# Side-chain preferences of a minibinder against the antitoxin HicB

A glutamine on a strand of HicB, an antitoxin from Propionibacteriales, is the most distinctive residue of this site. Side chains from the third and fourth helices of a 79-residue minibinder converge on it, using it both as a packing surface and as a hydrogen-bond partner.

Target sequence: MSKTMTVKAIRWRGGWELHIDDHHCTQSKTLDQAERQIRDYLYLDDPDTNYDDWTITVIPQIDSYAEAVDARRRTTEAAAAQKEAAAASRAAVRHLRAEGLTMAECATVLGVTRGRVAQLAHG

Starting binder sequence: GLSPEEAEELREILERAMREGGVAEVPEVAKHFRRMLANLRGVTREDLKRAVDLAHKYGFYDTTTAILSFARRVRERRQ

Modelled complex:
Amino acid sequence: MSKTMTVKAIRWRGGWELHIDDHHCTQSKTLDQAERQIRDYLYLDDPDTNYDDWTITVIPQIDSYAEAVDARRRTTEAAAAQKEAAAASRAAVRHLRAEGLTMAECATVLGVTRGRVAQLAHG
Amino acid sequence: GLSPEEAEELREILERAMREGGVAEVPEVAKHFRRMLANLRGVTREDLKRAVDLAHKYGFYDTTTAILSFARRVRERRQ
């Protein structure tokens, strides 16, 4: 069973303070090093816990963080929606063809080119 | 305890921190680093943890990284 922790990263002296909890704090020079630094710190503090099983989420305390995460989420959702729409279109072509519609008629119904219907039918 | 090879690795890290890292300018940190340098083979995990916490307190990022990386390498050799 994987475990999780959230670590706040605060800009400090050209690097980052990494706040694990009220009693545990470490640092890294760059944000991309933070997860490794936290894991190394945790192992030094408590070598008996298998921190390799932990998902460590680093949250930088910067003004643009929420905006950046939202942009990432929107991109991921758009990609998933495109994948789902393609799957639905493939199913629709199968069902239209089973009812006797030609490839050209499928294209008209779906609002796409005949070439796209051919891709959907084979793909 | 640390092996002779590990003691030499740690010596390089601590001496660089004192020479180039700014640690020598902070008495509390320098005192602990000198204590470790005086008996490298006897350095414990607790000694390393304190060294990391002191380096963190005063913003010595390169030193913090070096000590944590050293501790990780020692741990991995024991596996």

That glutamine is target Gln27. Nearby, a target helix presents a largely nonpolar patch at Tyr41 and Leu44, bordered by the acidic Asp40 and Asp45. The binder covers the patch with Leu48, Val52 and Leu68 and meets the acids with Arg72 and Lys49.

All structures are predicted, and designs are ranked by a computational score, not by experiment. Each variant is made from the running best and compared with it. Where a variant has no confident pose, its contacts cannot be assigned and its figure is only illustrative. Close-ups show the old side chain in gray, the new one in orange and target residues in blue.

## 1. H56E and R72E

Binder His56 and Arg72 both became glutamate. The histidine had packed on target Glu17, Thr26 and Gln27 and hydrogen-bonded to Gln27, while the arginine formed a salt bridge with target Asp40.

The variant ranked far worse and had no confident pose. Each edit places a negative charge near a target acid, so repulsion is a likely cause, although their separate effects are unknown.

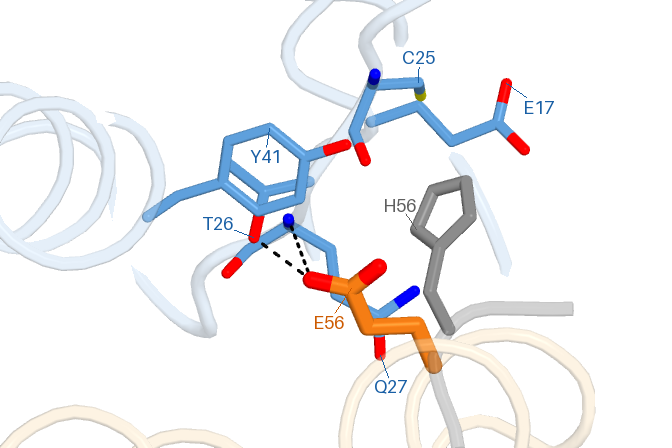
Binder H56E with target Glu17, Cys25, Thr26, Gln27 and Tyr41. Throughout, dashed lines are the polar contacts of just the one model drawn; the text goes by what most predictions agree on, which may be fewer bonds.

## 2. H56L and Y61G

Leucine replaced binder His56 against the target strands, and glycine replaced Tyr61 on helix 4. The tyrosine had rested on target Gly15, Gln27, Ser28 and Lys29, with a hydrogen bond to the backbone of Trp12.

The pair ranked about the same, and the starting design was kept. Leu56 packed on target Thr26, Gln27 and Tyr41, while the Gly61 backbone and binder Thr65 bonded to Gln27. Binder Lys49, Tyr58 and Thr64 lost hydrogen bonds. The new contacts may have offset these losses and the missing ring.

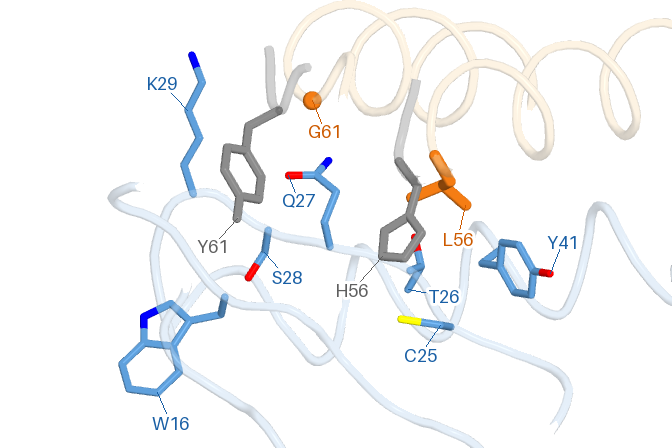
Binder H56L and Y61G with target Trp16, Cys25 through Lys29, and Tyr41.

## 3. L48K and R75Y

Binder Leu48, which lay against target Leu44, became lysine. Arg75, which packed on target Tyr43 from helix 4, became tyrosine.

This design ranked far worse, with no reliable placement on the target. A charged lysine is a poor partner for leucine, and a rigid ring cannot adjust as arginine does. Either change could be responsible.

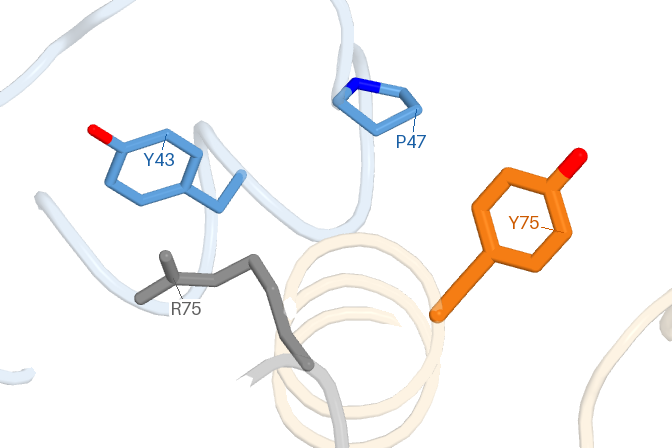
Binder R75Y, laid onto the earlier design's pose, with target Tyr43 and Pro47.

## 4. L68H

Histidine replaced binder Leu68, which sat on helix 4 and packed among Gln37, Asp40 and Tyr41 of the target helix.

The edit ranked far worse, and no confident pose emerged. Histidine is flat and polar, with ring nitrogens that need partners when shielded from water. It probably suits this space less well than a branched hydrocarbon does.

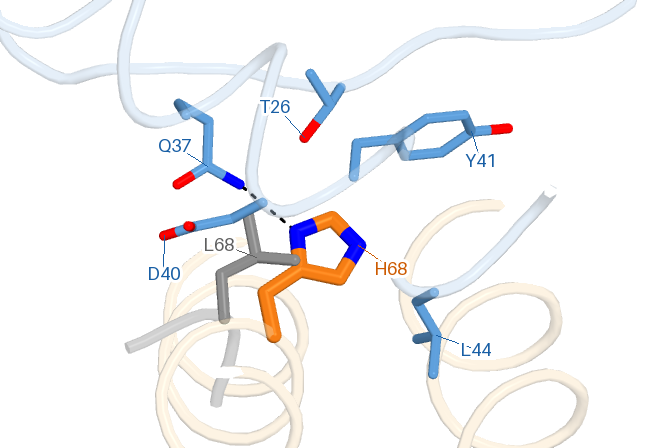
Binder L68H with target Thr26, Gln37, Asp40, Tyr41 and Leu44.

## 5. Y61N

Binder Tyr61 was shortened to asparagine. Its ring had spanned target Gly15 and the stretch from Gln27 to Lys29, and it had bonded to the Trp12 backbone.

The variant ranked worse. Asn61 packed only on target Gln27, to which its backbone also hydrogen-bonded, and binder His56 lost its bond to that glutamine. Reduced packing is a plausible cause. Glycine was tolerated here in trial 2, but it came with Leu56, which may have compensated.

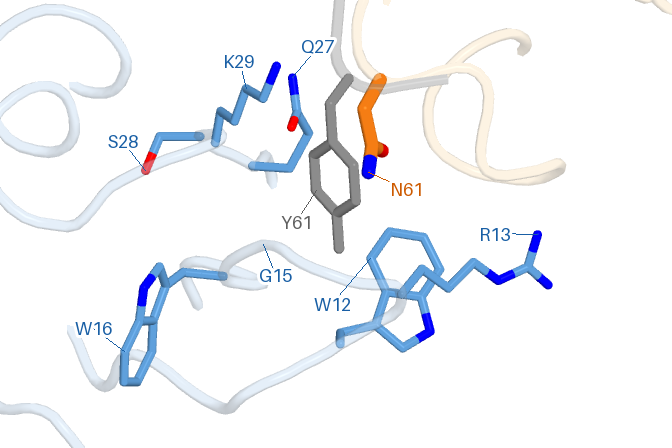
Binder Y61N with target Trp12, Arg13, Gly15, Trp16, Gln27, Ser28 and Lys29.

## 6. D53E and R72K

Binder Asp53, on helix 3 and barely touching target Cys25 and Tyr41, became glutamate. Arg72, paired with target Asp40 and close to the like-charged Arg36, became lysine.

Although both charges were conserved, the design ranked far worse and lacked a confident pose. Lysine may not reproduce the reach and broad bonding edge of arginine, or the longer glutamate may crowd its surroundings. Charge alone appears insufficient at one or both positions.

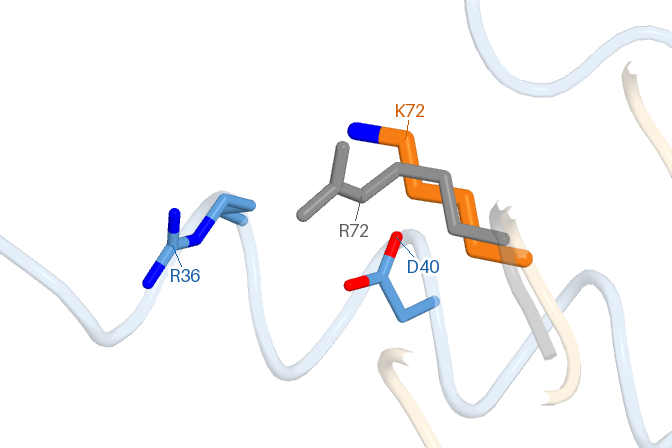
Binder R72K with target Arg36 and Asp40.

## 7. D53Y and T64S

Tyrosine replaced binder Asp53, which only grazed the target. Serine replaced Thr64, a helix 4 residue that both packed on target Gln27 and hydrogen-bonded to it.

The result ranked far worse, and the complex could not be placed confidently. Serine keeps the hydroxyl but gives up a methyl group useful for packing, while tyrosine adds bulk near target Tyr41. Lost packing and crowding are both possible explanations.

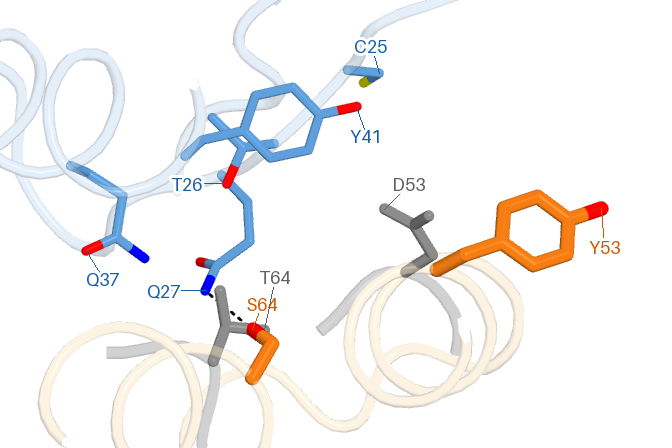
Binder T64S and D53Y with target Cys25, Thr26, Gln27, Gln37 and Tyr41.

## 8. K49Y and D62E

Binder Lys49 became tyrosine, and Asp62 became glutamate. From helix 3, the lysine had run along target Tyr41, Leu44 and Asp45, hydrogen-bonding to Tyr41 and forming a salt bridge with Asp45. Asp62 barely reached target Lys29.

This variant ranked far worse and gave no confident pose. Tyrosine cannot supply the salt bridge, which may explain the drop, but a contribution from D62E cannot be excluded.

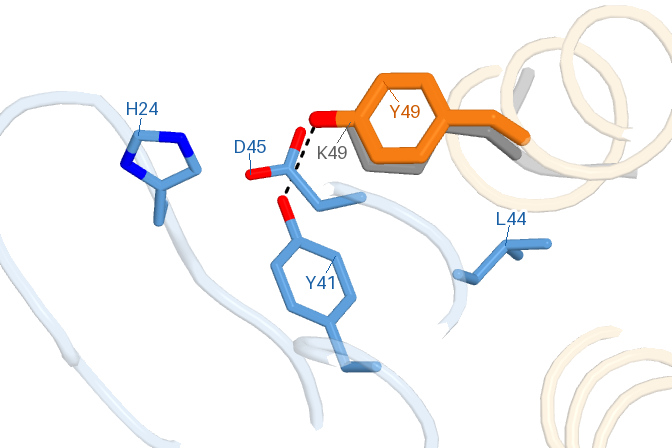
Binder K49Y with target His24, Tyr41, Leu44 and Asp45.

## 9. L68Y and R72N

On successive turns of binder helix 4, Leu68 became tyrosine and Arg72 became asparagine. Both had touched target Asp40, with the leucine also resting on Gln37 and Tyr41.

The combination ranked far worse, without a dependable pose. Tyrosine may be too large for the space that leucine filled, and the short, neutral asparagine cannot form a salt bridge. Either could unsettle the contact with the target helix.

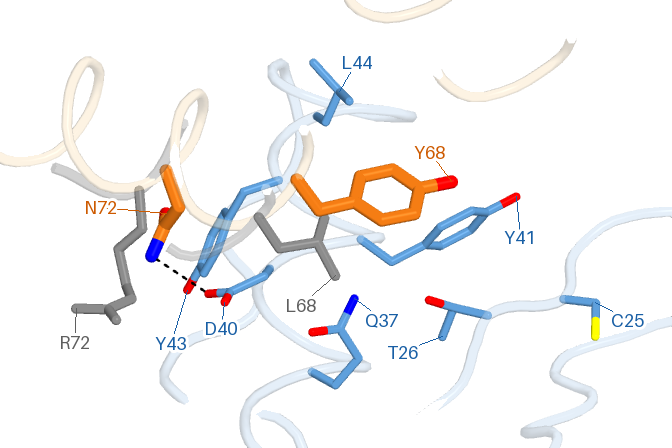
Binder L68Y and R72N with target Cys25, Thr26, Gln37, Asp40, Tyr41, Tyr43 and Leu44.

## 10. K49I

Isoleucine replaced binder Lys49, whose amine had engaged target Tyr41 and Asp45 while its carbon chain provided packing.

The design ranked far worse. Ile49 still packed on target Tyr41, Leu44 and Asp45, and binder Asp53 picked up a hydrogen bond to Tyr41. However, the salt bridge was gone, and binder Tyr61 lost contact with target Ser28 and Lys29. Because local packing survived, the missing charge is a likely cause, perhaps compounded by the lower helix preference of isoleucine.

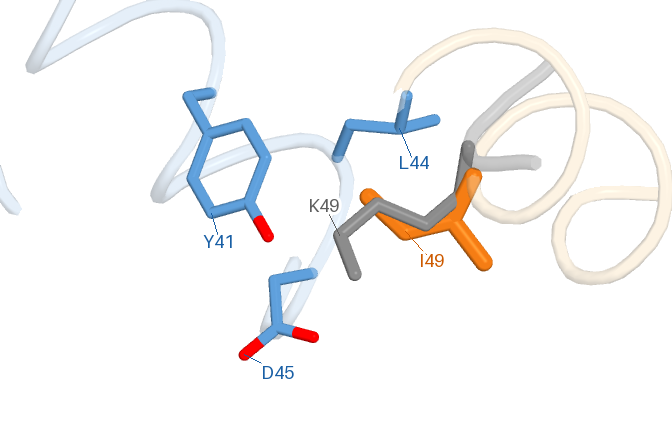
Binder K49I with target Tyr41, Leu44 and Asp45.

## 11. F60T and R75I

Binder Phe60, in the loop between helices 3 and 4, became threonine, and Arg75 became isoleucine. The phenylalanine had scarcely touched target Gln27, whereas the arginine lay on target Tyr43.

The variant ranked far worse and had no confident pose. Isoleucine may be too short to reach Tyr43. Phe60 could also support the binder's own fold, something its target contacts cannot reveal.

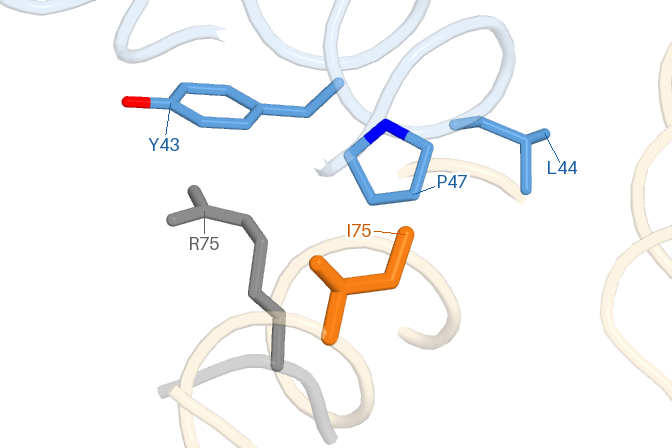
Binder R75I with target Tyr43, Leu44 and Pro47.

## 12. K49D

Aspartate reversed the charge of binder Lys49, the salt-bridge partner of target Asp45 and a packing partner of Tyr41 and Leu44.

The edit ranked far worse, leaving no confident placement. Aspartate would face another acid, and it lacks the long carbon chain that covered the nonpolar patch. Together with trial 10, this suggests a preference for positive charge here.

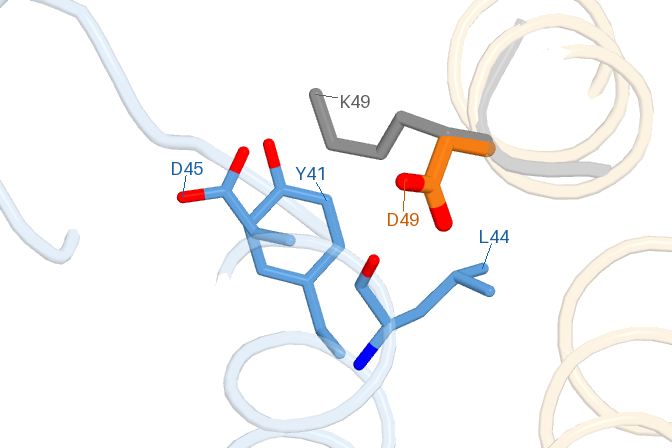
Binder K49D, laid onto the earlier design's pose, with target Tyr41, Leu44 and Asp45.

## 13. L68F

Phenylalanine replaced binder Leu68 in its position against target Gln37, Asp40 and Tyr41.

This design ranked far worse, again with no confident pose. Phenylalanine is nonpolar, so polarity alone cannot account for the results at this position. Histidine, tyrosine and phenylalanine all carry a rigid, flat ring, which points to shape as the shared difficulty.

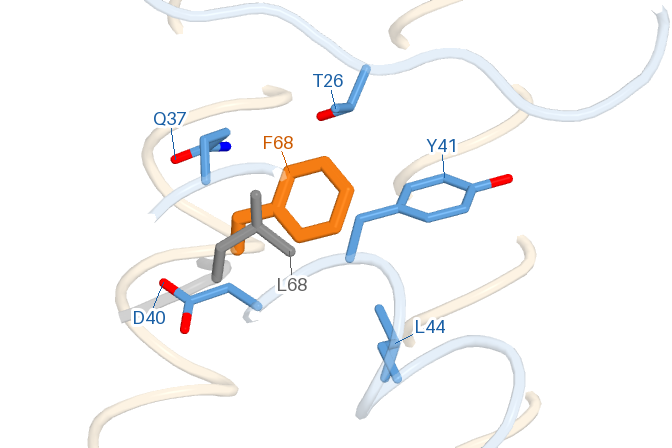
Binder L68F with target Thr26, Gln37, Asp40, Tyr41 and Leu44.

## 14. L48Y and K49L

Binder Leu48 became tyrosine, and its neighbor Lys49 became leucine. Both had packed on target Leu44, and the lysine also made polar contacts with Tyr41 and Asp45.

The pair ranked worse. Each new side chain kept the packing partners of the old one, but the salt bridge disappeared. Binder Val52 also left target Leu44, and binder His56 lost its bond to Gln27. The missing charge again seems relevant, though the contacts do not explain why the drop was milder than with K49I.

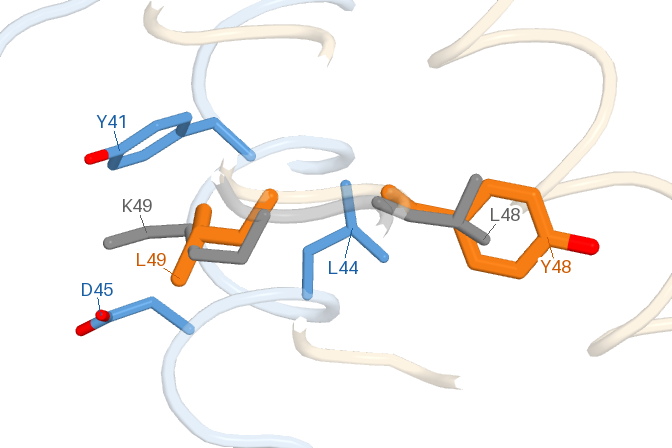
Binder K49L and L48Y with target Tyr41, Leu44 and Asp45.

## 15. K31E and H56Y

Binder Lys31, on helix 2 and without steady target contact, became glutamate. Tyrosine replaced His56, which had lain on target Glu17, Thr26 and Gln27 and bonded to Gln27.

The variant ranked better and became the running best. Tyr56 gave up the hydrogen bond but extended its packing to target Cys25. Binder Asp53 gained a bond to target Tyr41. Binder Tyr61 bonded to Glu17 and, through its backbone, to Gln27, while leaving Ser28 and Lys29. The backbone bond from binder Tyr58 to target Arg13 was lost. Broader coverage of the strands may underlie the improvement, but the effect of K31E was not separated.

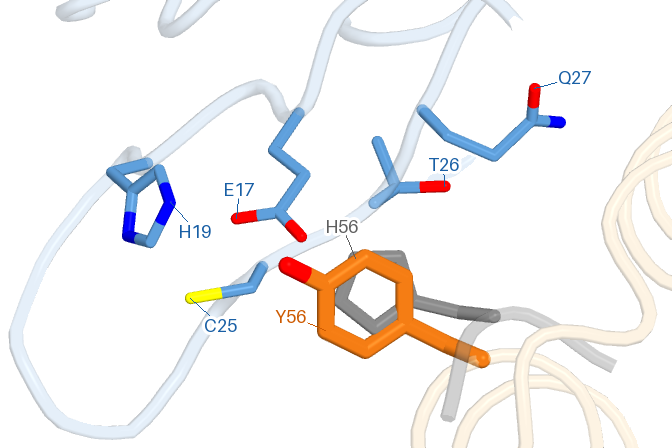
Binder H56Y with target Glu17, His19, Cys25, Thr26 and Gln27.

## 16. L48M and Y56F

Methionine replaced binder Leu48 beside target Leu44. Phenylalanine replaced Tyr56, removing the hydroxyl from the ring that covered target Glu17, Cys25, Thr26 and Gln27.

The design ranked about the same, so the running best was unchanged. Both new residues kept the same packing partners. This suggests that the ring matters more than the hydroxyl at position 56, and that position 48 accepts another flexible nonpolar side chain.

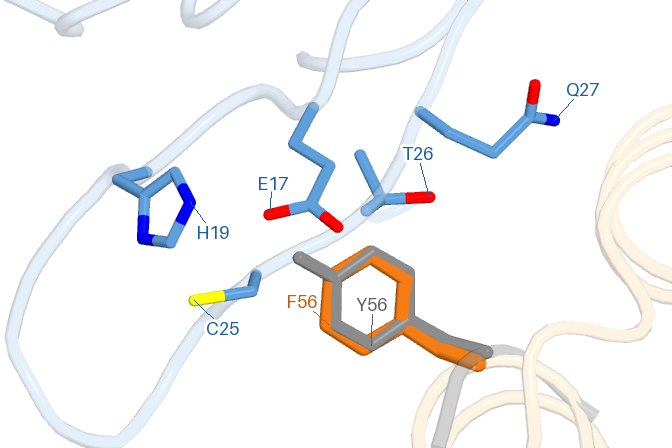
Binder Y56F with target Glu17, His19, Cys25, Thr26 and Gln27.

## 17. D53L and Y56H

Binder Asp53, now hydrogen-bonded to target Tyr41, became leucine. Tyr56, packed across the target strands, reverted to histidine.

The variant ranked far worse. His56 retained the tyrosine's packing partners and bonded to target Gln27, but Leu53 barely touched Tyr41. Binder Lys49 also lost its bond and packing with Tyr41, and binder Tyr61 lost its bond to Glu17. New contacts from binder Thr64 and Leu68 evidently did not compensate. Disruption around target Tyr41 is a plausible cause, though neither edit was tested alone.

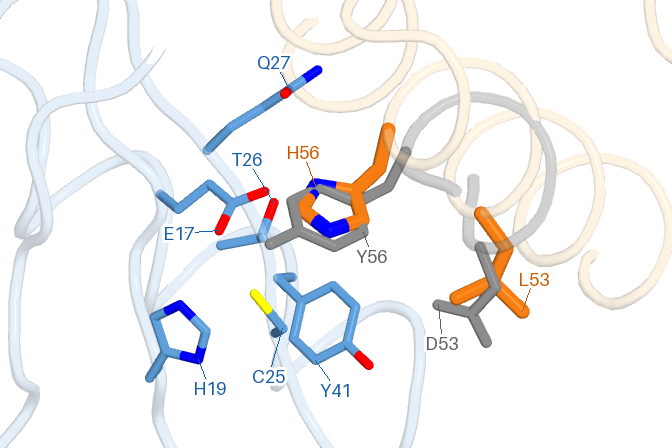
Binder Y56H and D53L with target Glu17, His19, Cys25, Thr26, Gln27 and Tyr41.

## 18. Y61I

Isoleucine replaced binder Tyr61. In the running best, that tyrosine packed on target Trp12 and Gln27, hydrogen-bonded to Glu17 and made a backbone bond to Gln27.

The edit ranked better and gave a new running best. Ile61 packed on target Gly14, Gln27, Ser28 and Lys29. Binder Thr64 and the backbones of Ala55 and Phe60 gained hydrogen bonds to Gln27, while Thr65 lost its bond to it. A compact, branched side chain may let the binder settle around the glutamine while supplying packing that asparagine, tested in the starting design, did not.

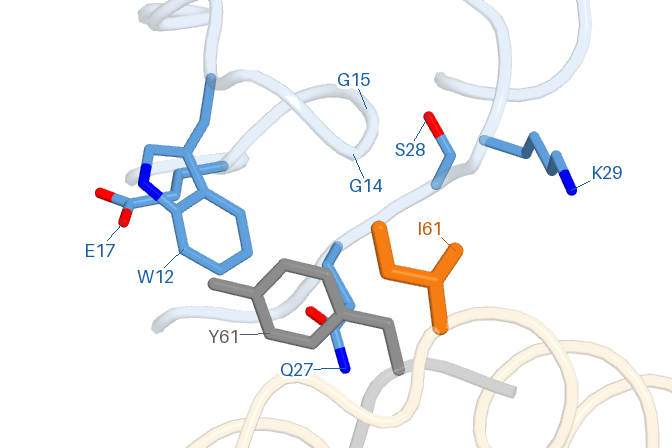
Binder Y61I with target Trp12, Gly14, Gly15, Glu17, Gln27, Ser28 and Lys29.

## 19. Y56F and R72L

Binder Tyr56, lying on target Glu17 and Cys25 through Gln27, became phenylalanine. Arg72, salt-bridged to target Asp40, became leucine.

The design ranked far worse and had no confident pose. Because Phe56 was tolerated in trial 16, loss of the arginine's salt bridge is the likelier explanation, although the surrounding sequence differed and R72L was not isolated.

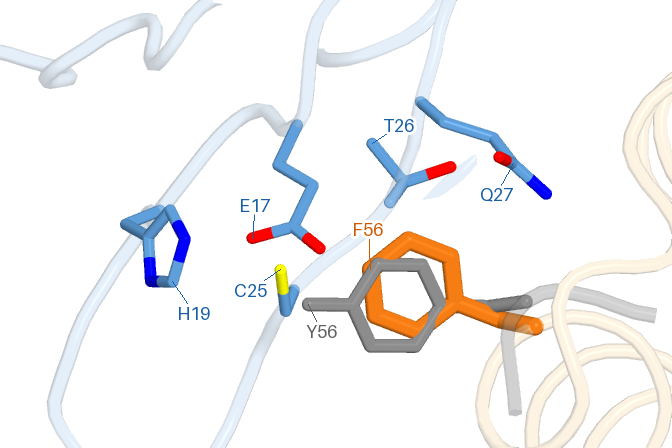
Binder Y56F with target Glu17, His19, Cys25, Thr26 and Gln27.

## The resulting design

The overall best is the design from trial 18, which carries K31E, H56Y and Y61I. It ranked far better than the start, and its predicted interface is confident.

Final binder sequence: GLSPEEAEELREILERAMREGGVAEVPEVAEHFRRMLANLRGVTREDLKRAVDLAYKYGFIDTTTAILSFARRVRERRQ

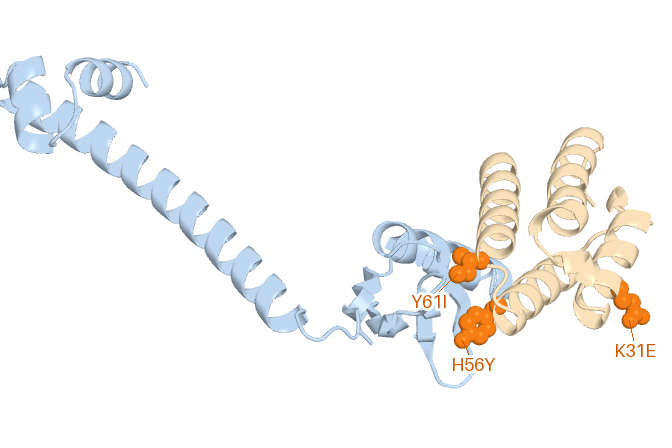
The whole final complex, with the target in pale blue, the binder in pale orange and side chains that differ from the start as orange spheres.

## What the predictions favor

Around target Gln27, the predictions favor close packing supported by hydrogen bonds. Tyrosine or phenylalanine at binder position 56 covers the strands, and isoleucine at 61 was the only substitution to raise the rank on its own. In the best design, binder Thr64 and the backbones of Ala55 and Phe60 bond to the glutamine. Nearby, binder Thr65 bonds to target Gln37, and Asp62 pairs with target Lys29.

On the target helix, they favor aliphatic side chains bordered by long, positive ones. Binder Leu48, Val52 and Leu68 cover the patch at target Tyr41 and Leu44, with Asp53 bonding to the tyrosine. Binder Lys49 pairs with target Asp45, while Arg72 and Arg75 pair with Asp40. Binder Arg45 bonds to the backbone of target Leu44 and Asp45, although, like Val52 and Thr65, it was never varied.

The clearest things to avoid are a ring at binder position 68, loss of the positive charge at 49 and asparagine at 61. Every variant that replaced Arg72, Arg75 or Asp53 also ranked far worse, always alongside another edit, so the predictions favor keeping those residues as well.